# Shaping an antibody against a TusA family sulfurtransferase

The target is a sulfurtransferase TusA family protein from Haematospirillum, or possibly one domain of it.

Target sequence: MNVYKKDHFIDIAGEVCPFTFVKIKILLDKVERGSTVRVRLSGADSIKNVPASVRSEGHLILSCHPENIGDPYGPHILTIEKQ

The binder is an antibody Fv with a heavy chain (HC) and a light chain (LC).

Starting design: VH: QVQLPESGPRLVKPSETLSLTCSVSGELISSRSISWTWIRQHPGKGLEWIGNIFGLDLTLYSPSLKTRLTISIDTSKNQFYLRLNSATAADTAVYYCARLLFVYRYPSQFYFIMDVWGQGTTVTVSS VL: DIVMTQSPLSLPVTPGEPASISCRSSQSLLSPFGFSYLDWYLQKPGQSPQLLIYLASNRASGVPDRFSGSGSGTYFTLKISRVEAEDVGVYYCMQNNILRATFGQGTKVEIK

The predicted pose of the binder on its target:
Amino acid sequence: MNVYKKDHFIDIAGEVCPFTFVKIKILLDKVERGSTVRVRLSGADSIKNVPASVRSEGHLILSCHPENIGDPYGPHILTIEKQ
Amino acid sequence: QVQLPESGPRLVKPSETLSLTCSVSGELISSRSISWTWIRQHPGKGLEWIGNIFGLDLTLYSPSLKTRLTISIDTSKNQFYLRLNSATAADTAVYYCARLLFVYRYPSQFYFIMDVWGQGTTVTVSS
Amino acid sequence: DIVMTQSPLSLPVTPGEPASISCRSSQSLLSPFGFSYLDWYLQKPGQSPQLLIYLASNRASGVPDRFSGSGSGTYFTLKISRVEAEDVGVYYCMQNNILRATFGQGTKVEIK
Repeated sequence: MNVYKKDHFIDIAGEVCPFTFVKIKILLDKVERGSTVRVRLSGADSIKNVPASVRSEGHLILSCHPENIGDPYGPHILTIEKQ
Repeated sequence: QVQLPESGPRLVKPSETLSLTCSVSGELISSRSISWTWIRQHPGKGLEWIGNIFGLDLTLYSPSLKTRLTISIDTSKNQFYLRLNSATAADTAVYYCARLLFVYRYPSQFYFIMDVWGQGTTVTVSS
Repeated sequence: DIVMTQSPLSLPVTPGEPASISCRSSQSLLSPFGFSYLDWYLQKPGQSPQLLIYLASNRASGVPDRFSGSGSGTYFTLKISRVEAEDVGVYYCMQNNILRATFGQGTKVEIK
């Protein structure tokens, strides 16, 4: 059994910089390599900058898309693979 | 001018809880551009980071202290706290609180510096 | 954990002469953007630590320009171009990756 393939979720849609980055950084430090982490984000700055920050830390961005297809400016789900 | 006096009991018995207060004056403890940290210095030794509190409740602890450590904030008193359970003689040190100031280089890149420190308070853990 | 190693641990100096302190990390502190997560602090006798340099080379507010920091990745240097009597104390390098902070052992600078 591969215990490193667990799914994790955090909702930071109510957070603002810099605590968005701090929360994600803490979660990614705690999960095992190869784990999938899904992050709920809101706001144009977070949607742009959180994936960039995660990528700069060396993790893989699997996807980032609106939670609701009919609301393209609403919350997004960012999916990360911990490296 | 920001000041961070530490206070609390100077003598703690082994196995009891070490409890310290950092009283913040000159700014609101809840300001979004700042966060708070605790550092200690053992007798005749160097500095050791203990933990941070970001925002009001987002904590990060030194791995060696994590199981015994709590850092918390009370915004109504403009104070933050250190609580270290199960004290031993190895916890004897000067304890400092400090301000973490956010330094923003790029929209996706940030850093915190310890730019203001308290005067330090000596805690002795002894029978 | 990242280990920070300073050299020398004791540095006797003559006022007016230059001084140099080195700091080595067990892992690279280099960010993807080309700066390093390395700070320098001074603890003068009987005082709390004070920030001197952040992100390897940036002087903190109020720090005289005789202090300069350099280096990248795993090796860093703090230089004092002309030592003054008030520069005595213990100098610490520190790495800070947001998640953890680690101090070097300290370098005691004193007048000989």

The site comprises a loop carrying Val16 and Cys17, and helical residues from Pro18 to Asp29 and from Asp45 to Glu57. Binder residues always carry HC or LC, while unprefixed residues belong to the target. Numbering runs sequentially along each chain, not by an antibody scheme.

All structures and effects here come from computational prediction, not measurement. Each step modifies the current lead, the best design so far, and is compared with it.

## Step 1: CDR-H2 and CDR-L1

Consider HC Phe54Asp, HC Leu58Met and LC Phe33Pro together: does predicted binding drop? Yes, sharply.

In the current lead, HC Phe54 packs against Phe19 and Val22, HC Leu58 against Val22, Lys23 and Ile26, and LC Phe33 against Ser56. The variant cannot be placed reliably, so its contacts are unknown. A charge facing hydrophobic residues is a plausible cost, but no substitution can be singled out.

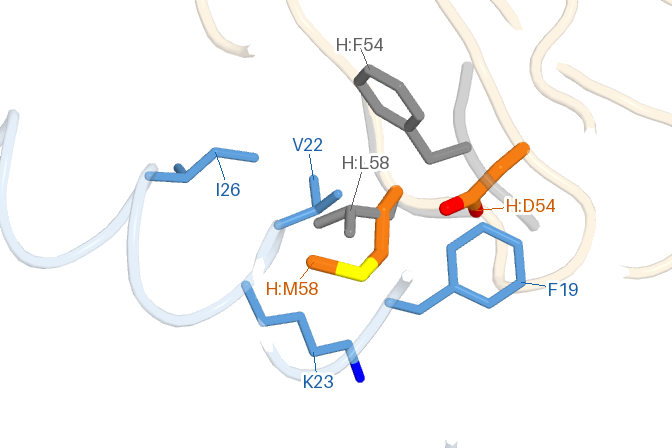
HC Leu58Met and HC Phe54Asp, overlaid on the earlier pose near Phe19, Val22, Lys23 and Ile26, with old side chains gray, new ones orange and target residues blue. In every panel, a dashed line is a polar contact in that particular model; the discussion ignores those that don't recur across predictions.

## Step 2: CDR-L1

LC Phe33Ile would impair recognition of the target: true? Not true; predicted recognition stays about level.

Isoleucine rests against Ser56 as phenylalanine does, suggesting that this contact needs no ring. LC Tyr37 gains a hydrogen bond to Glu57, while HC Phe110 loses Val22.

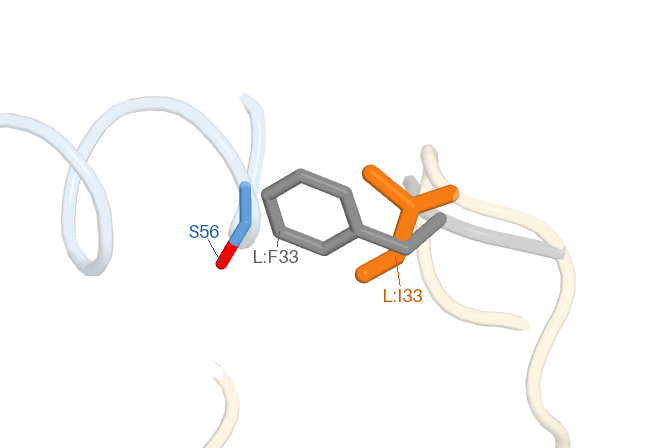
LC Phe33Ile beside Ser56, with the old binder overlaid on the new pose.

## Step 3: CDR-H3

Would you say HC Ser108Met tends to improve or spoil binding? It is predicted to do neither.

Serine packs against Ala52 and Ser53, with a backbone hydrogen bond to Ser53. The longer methionine trades these for packing on Asn49, apparently an even exchange.

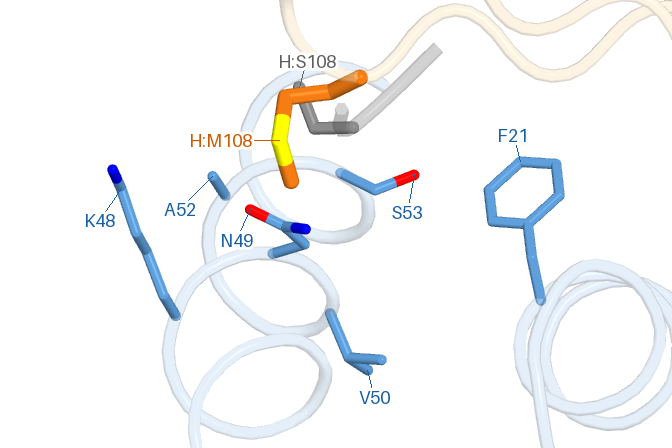
HC Ser108Met among Phe21, Lys48, Asn49, Val50, Ala52 and Ser53.

## Step 4: CDR-H2 and CDR-H3

Do HC Gly55Met and HC Pro107Leu make this a weaker binder? Yes, it is predicted to be weaker.

HC Gly55 only grazes Phe19, whereas methionine packs against Phe19 and Lys23. HC Pro107 brushes Phe21 and Asn49, and leucine brushes Asp45 instead. The added packing does not explain the decline; glycine and proline may help shape their loops.

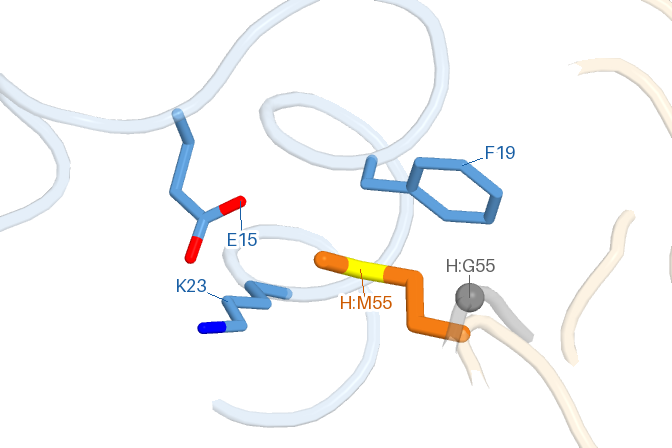
HC Gly55Met near Glu15, Phe19 and Lys23.

## Step 5: CDR-L1 and CDR-L3

Judge LC Pro32His with LC Arg100Thr: does binding fall? No, the prediction holds roughly steady.

Proline simply packs on Ser56, while histidine also hydrogen-bonds to its backbone and reaches Gly58. Threonine gives up the arginine's salt bridge with Asp29. Gains and losses may cancel.

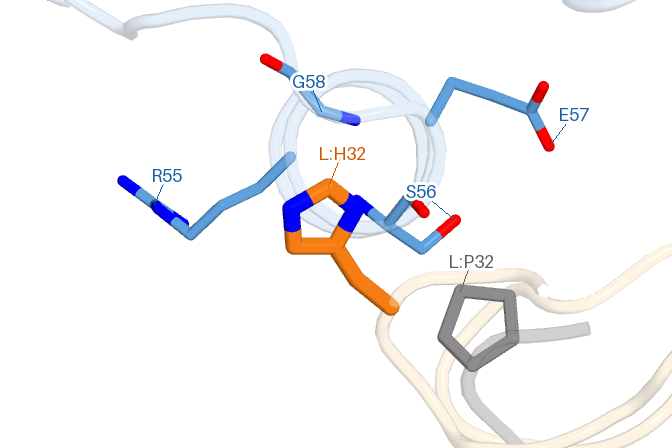
LC Pro32His beside Arg55, Ser56, Glu57 and Gly58.

## Step 6: CDR-H2 and CDR-L3

Is it true that HC Leu60Ile with LC Arg100Ser would impair recognition? No, computed recognition is much the same.

Isoleucine preserves leucine's hydrophobic contact with Ile26. Serine loses the Asp29 salt bridge with no new contact to compensate, suggesting that the bridge contributes little.

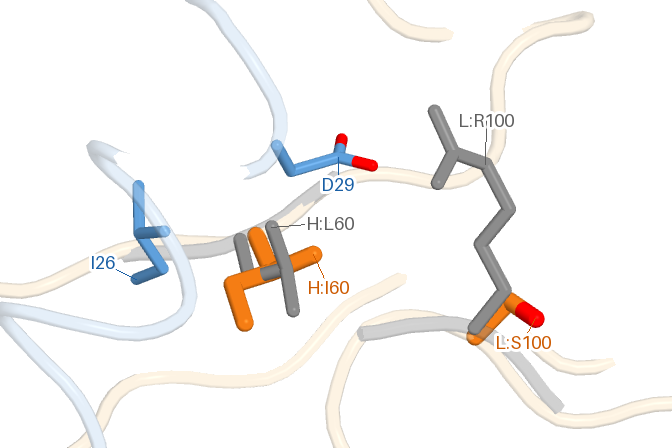
HC Leu60Ile and LC Arg100Ser with Ile26 and Asp29.

## Step 7: CDR-H3 and CDR-L3

Can you tell whether HC Phe102Trp with LC Arg100Asn helps or harms binding? Neither, in the model.

The larger tryptophan keeps Pro18 and adds Val22, which HC Phe110 loses, so packing may merely be redistributed. Asparagine, unlike arginine, has no lasting target contact.

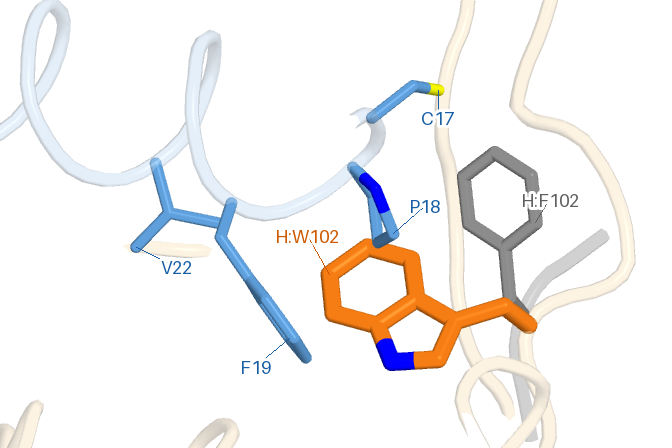
HC Phe102Trp near Cys17, Pro18, Phe19 and Val22.

## Step 8: CDR-H3

Do HC Tyr104Arg and HC Ser108Ala weaken the binder? No, they are predicted to strengthen it, and the variant becomes the current lead.

Tyrosine packs on Cys17, whereas the positively charged arginine forms a salt bridge with Asp45. Alanine retains serine's packing on Ala52 and Ser53 and the backbone hydrogen bond, which needs no hydroxyl on the binder. The bridge is an appealing explanation, but neither substitution is tested alone.

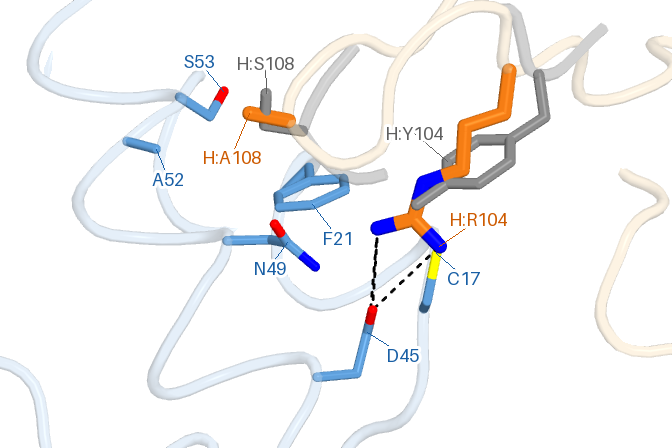
HC Ser108Ala and HC Tyr104Arg with Cys17, Phe21, Asp45, Asn49, Ala52 and Ser53.

## Step 9: CDR-H1

Weigh up HC Ile34Met: does binding drop? No, it is expected to stay about level.

Both side chains only skim Phe19, probably too lightly for the swap to matter.

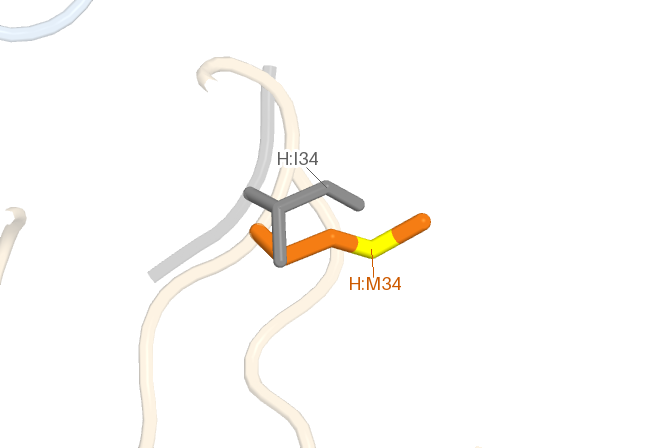
HC Ile34Met, with no target residue close enough to draw.

## Step 10: CDR-H3

HC Phe110Tyr would impair recognition: true? Not true; predicted recognition improves, and this substitution is carried forward.

In the current lead, phenylalanine packs against Phe21 and Lys25. Tyrosine keeps Phe21, leaves Lys25 and adds Pro18, Asn49 and Ser53. HC Pro107 gains a backbone hydrogen bond to Asn49, although HC Leu58 loses Val22 and Ile26. A ring with a polar tip seems to suit this boundary between hydrophobic and polar surfaces.

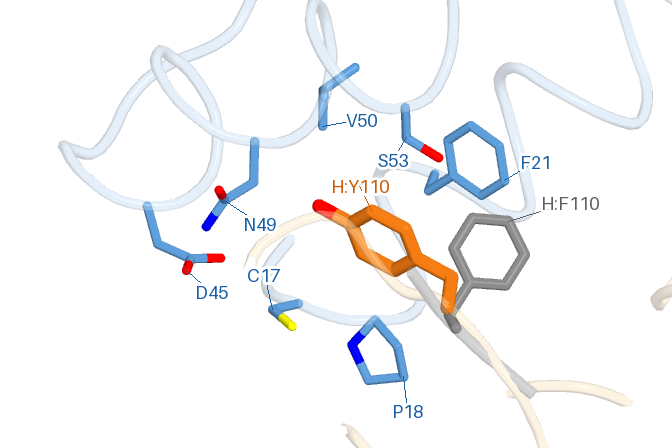
HC Phe110Tyr among Cys17, Pro18, Phe21, Asp45, Asn49, Val50 and Ser53.

## Step 11: CDR-H2

Would you expect HC Phe54Tyr to improve or spoil binding? The prediction suggests neither.

Both rings pack against Phe19 and Val22, and the hydroxyl finds no new partner.

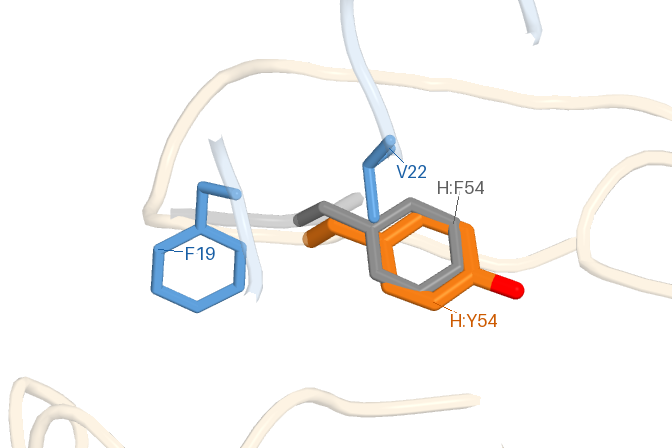
HC Phe54Tyr against Phe19 and Val22.

## Step 12: CDR-L1

Does LC Ser31Asn make the binder weaker? No, modelled binding is essentially unchanged.

Neither polar side chain holds on to the target. HC Leu58 regains Val22 and Ile26, without evident benefit.

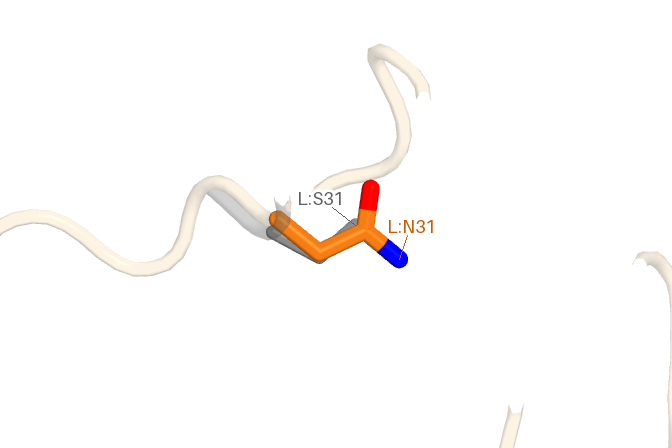
LC Ser31Asn, with no target residue near enough to show.

## Step 13: CDR-H2 and CDR-H3

Assess HC Phe54Met, HC Phe102Tyr and HC Phe112Met together: does predicted binding drop? Yes, it does.

HC Met54 still contacts Phe19 and Val22, and HC Tyr102 still contacts Cys17 and Pro18. HC Met112 keeps Pro18 but loses Val22. HC Tyr110 also lets go of Pro18 and Ser53, and the HC Pro107 hydrogen bond disappears. Flexible methionines may support this packing less well than rings, though the three effects cannot be separated.

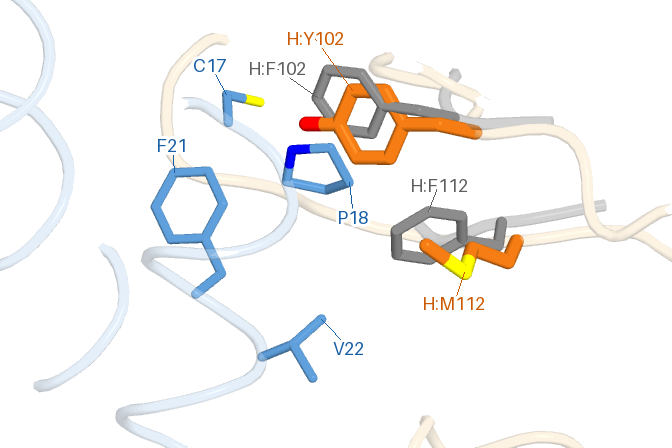
HC Phe102Tyr and HC Phe112Met near Cys17, Pro18, Phe21 and Val22.

## Step 14: CDR-H2 and CDR-L1

Is it true that HC Phe54Tyr, HC Leu60Asp and LC Pro32Gly would impair recognition? No, predicted recognition improves, and all three enter the current lead.

HC Tyr54 keeps Phe19 and Val22, while HC Asp60 gives up leucine's contact with Ile26. Glycine, which has the backbone NH that proline lacks, replaces packing on Ser56 with a hydrogen bond between backbones. LC Phe33 adds Ala52, and LC Asn97 hydrogen-bonds to Glu57.

HC Phe54Tyr alone makes little difference, so the gain probably involves the other substitutions. The Ser56 bond may help, though it also appears in step 5 without a net gain.

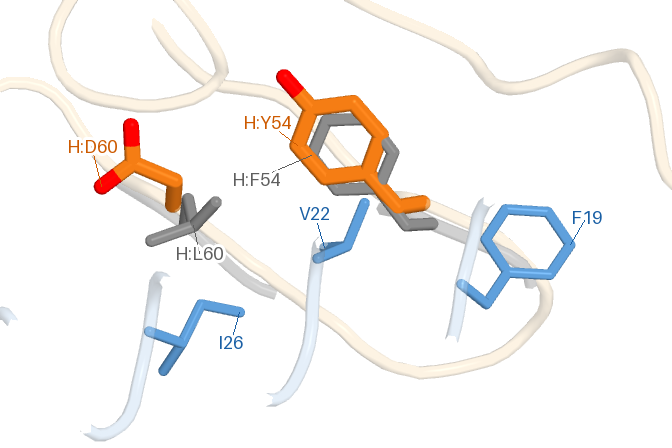
HC Phe54Tyr and HC Leu60Asp with Phe19, Val22 and Ile26.

## Step 15: CDR-H1 and CDR-H3

Do HC Ile34Val and HC Phe112Asn tend to improve or spoil binding? They are predicted to spoil it.

Valine, like isoleucine, only grazes Phe19. The small, polar asparagine loses phenylalanine's packing on Pro18 and Val22, and HC Tyr110 loses Asn49 and Ser53. Removing the ring from this hydrophobic patch is the likelier cause, though it is not isolated.

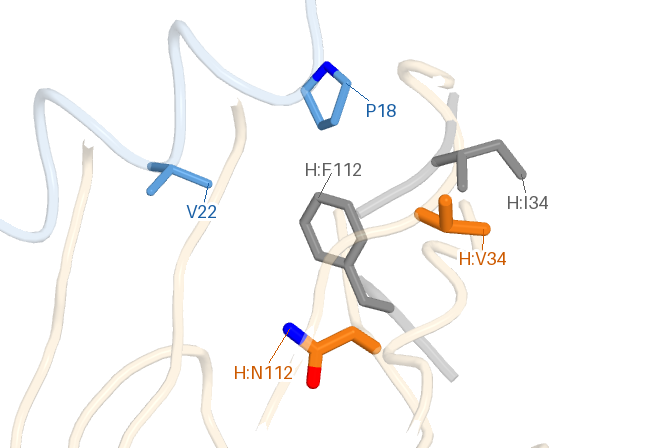
HC Phe112Asn and HC Ile34Val, shown with Pro18 and Val22.

## What this target wants from a binder

The best design comes from step 14, with predicted binding far better than at the start and a confidently modelled interface. It carries HC Phe54Tyr, HC Leu60Asp, HC Tyr104Arg, HC Ser108Ala, HC Phe110Tyr and LC Pro32Gly.

Final design: VH: QVQLPESGPRLVKPSETLSLTCSVSGELISSRSISWTWIRQHPGKGLEWIGNIYGLDLTDYSPSLKTRLTISIDTSKNQFYLRLNSATAADTAVYYCARLLFVRRYPAQYYFIMDVWGQGTTVTVSS VL: DIVMTQSPLSLPVTPGEPASISCRSSQSLLSGFGFSYLDWYLQKPGQSPQLLIYLASNRASGVPDRFSGSGSGTYFTLKISRVEAEDVGVYYCMQNNILRATFGQGTKVEIK

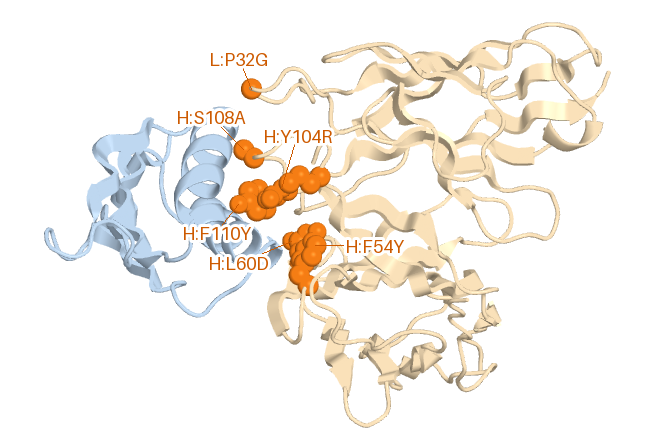
The final complex, with the target pale blue, the binder pale orange and side chains that differ from the start as orange spheres.

The predictions favor aromatic cover for the hydrophobic patch of Pro18, Phe19, Phe21 and Val22, supplied at HC positions 54, 102, 110 and 112. The clearest single preference is tyrosine at HC 110, which also reaches Asn49 and Ser53. HC Leu58 and LC Ile98 add aliphatic packing on Val22.

Around this patch, the favored design has polar anchors: HC Arg104 pairs with Asp45, LC Asn97 bonds to Glu57, and the backbones of HC Pro107, HC Ala108 and LC Gly32 bond to Asn49, Ser53 and Ser56, respectively. The Asp29 salt bridge and packing on Ile26 appear dispensable.

The predictions argue against replacing the rings at HC 54 and HC 112 with polar or flexible side chains, or replacing HC Gly55 and HC Pro107 with bulkier ones, although each warning rests on combined substitutions.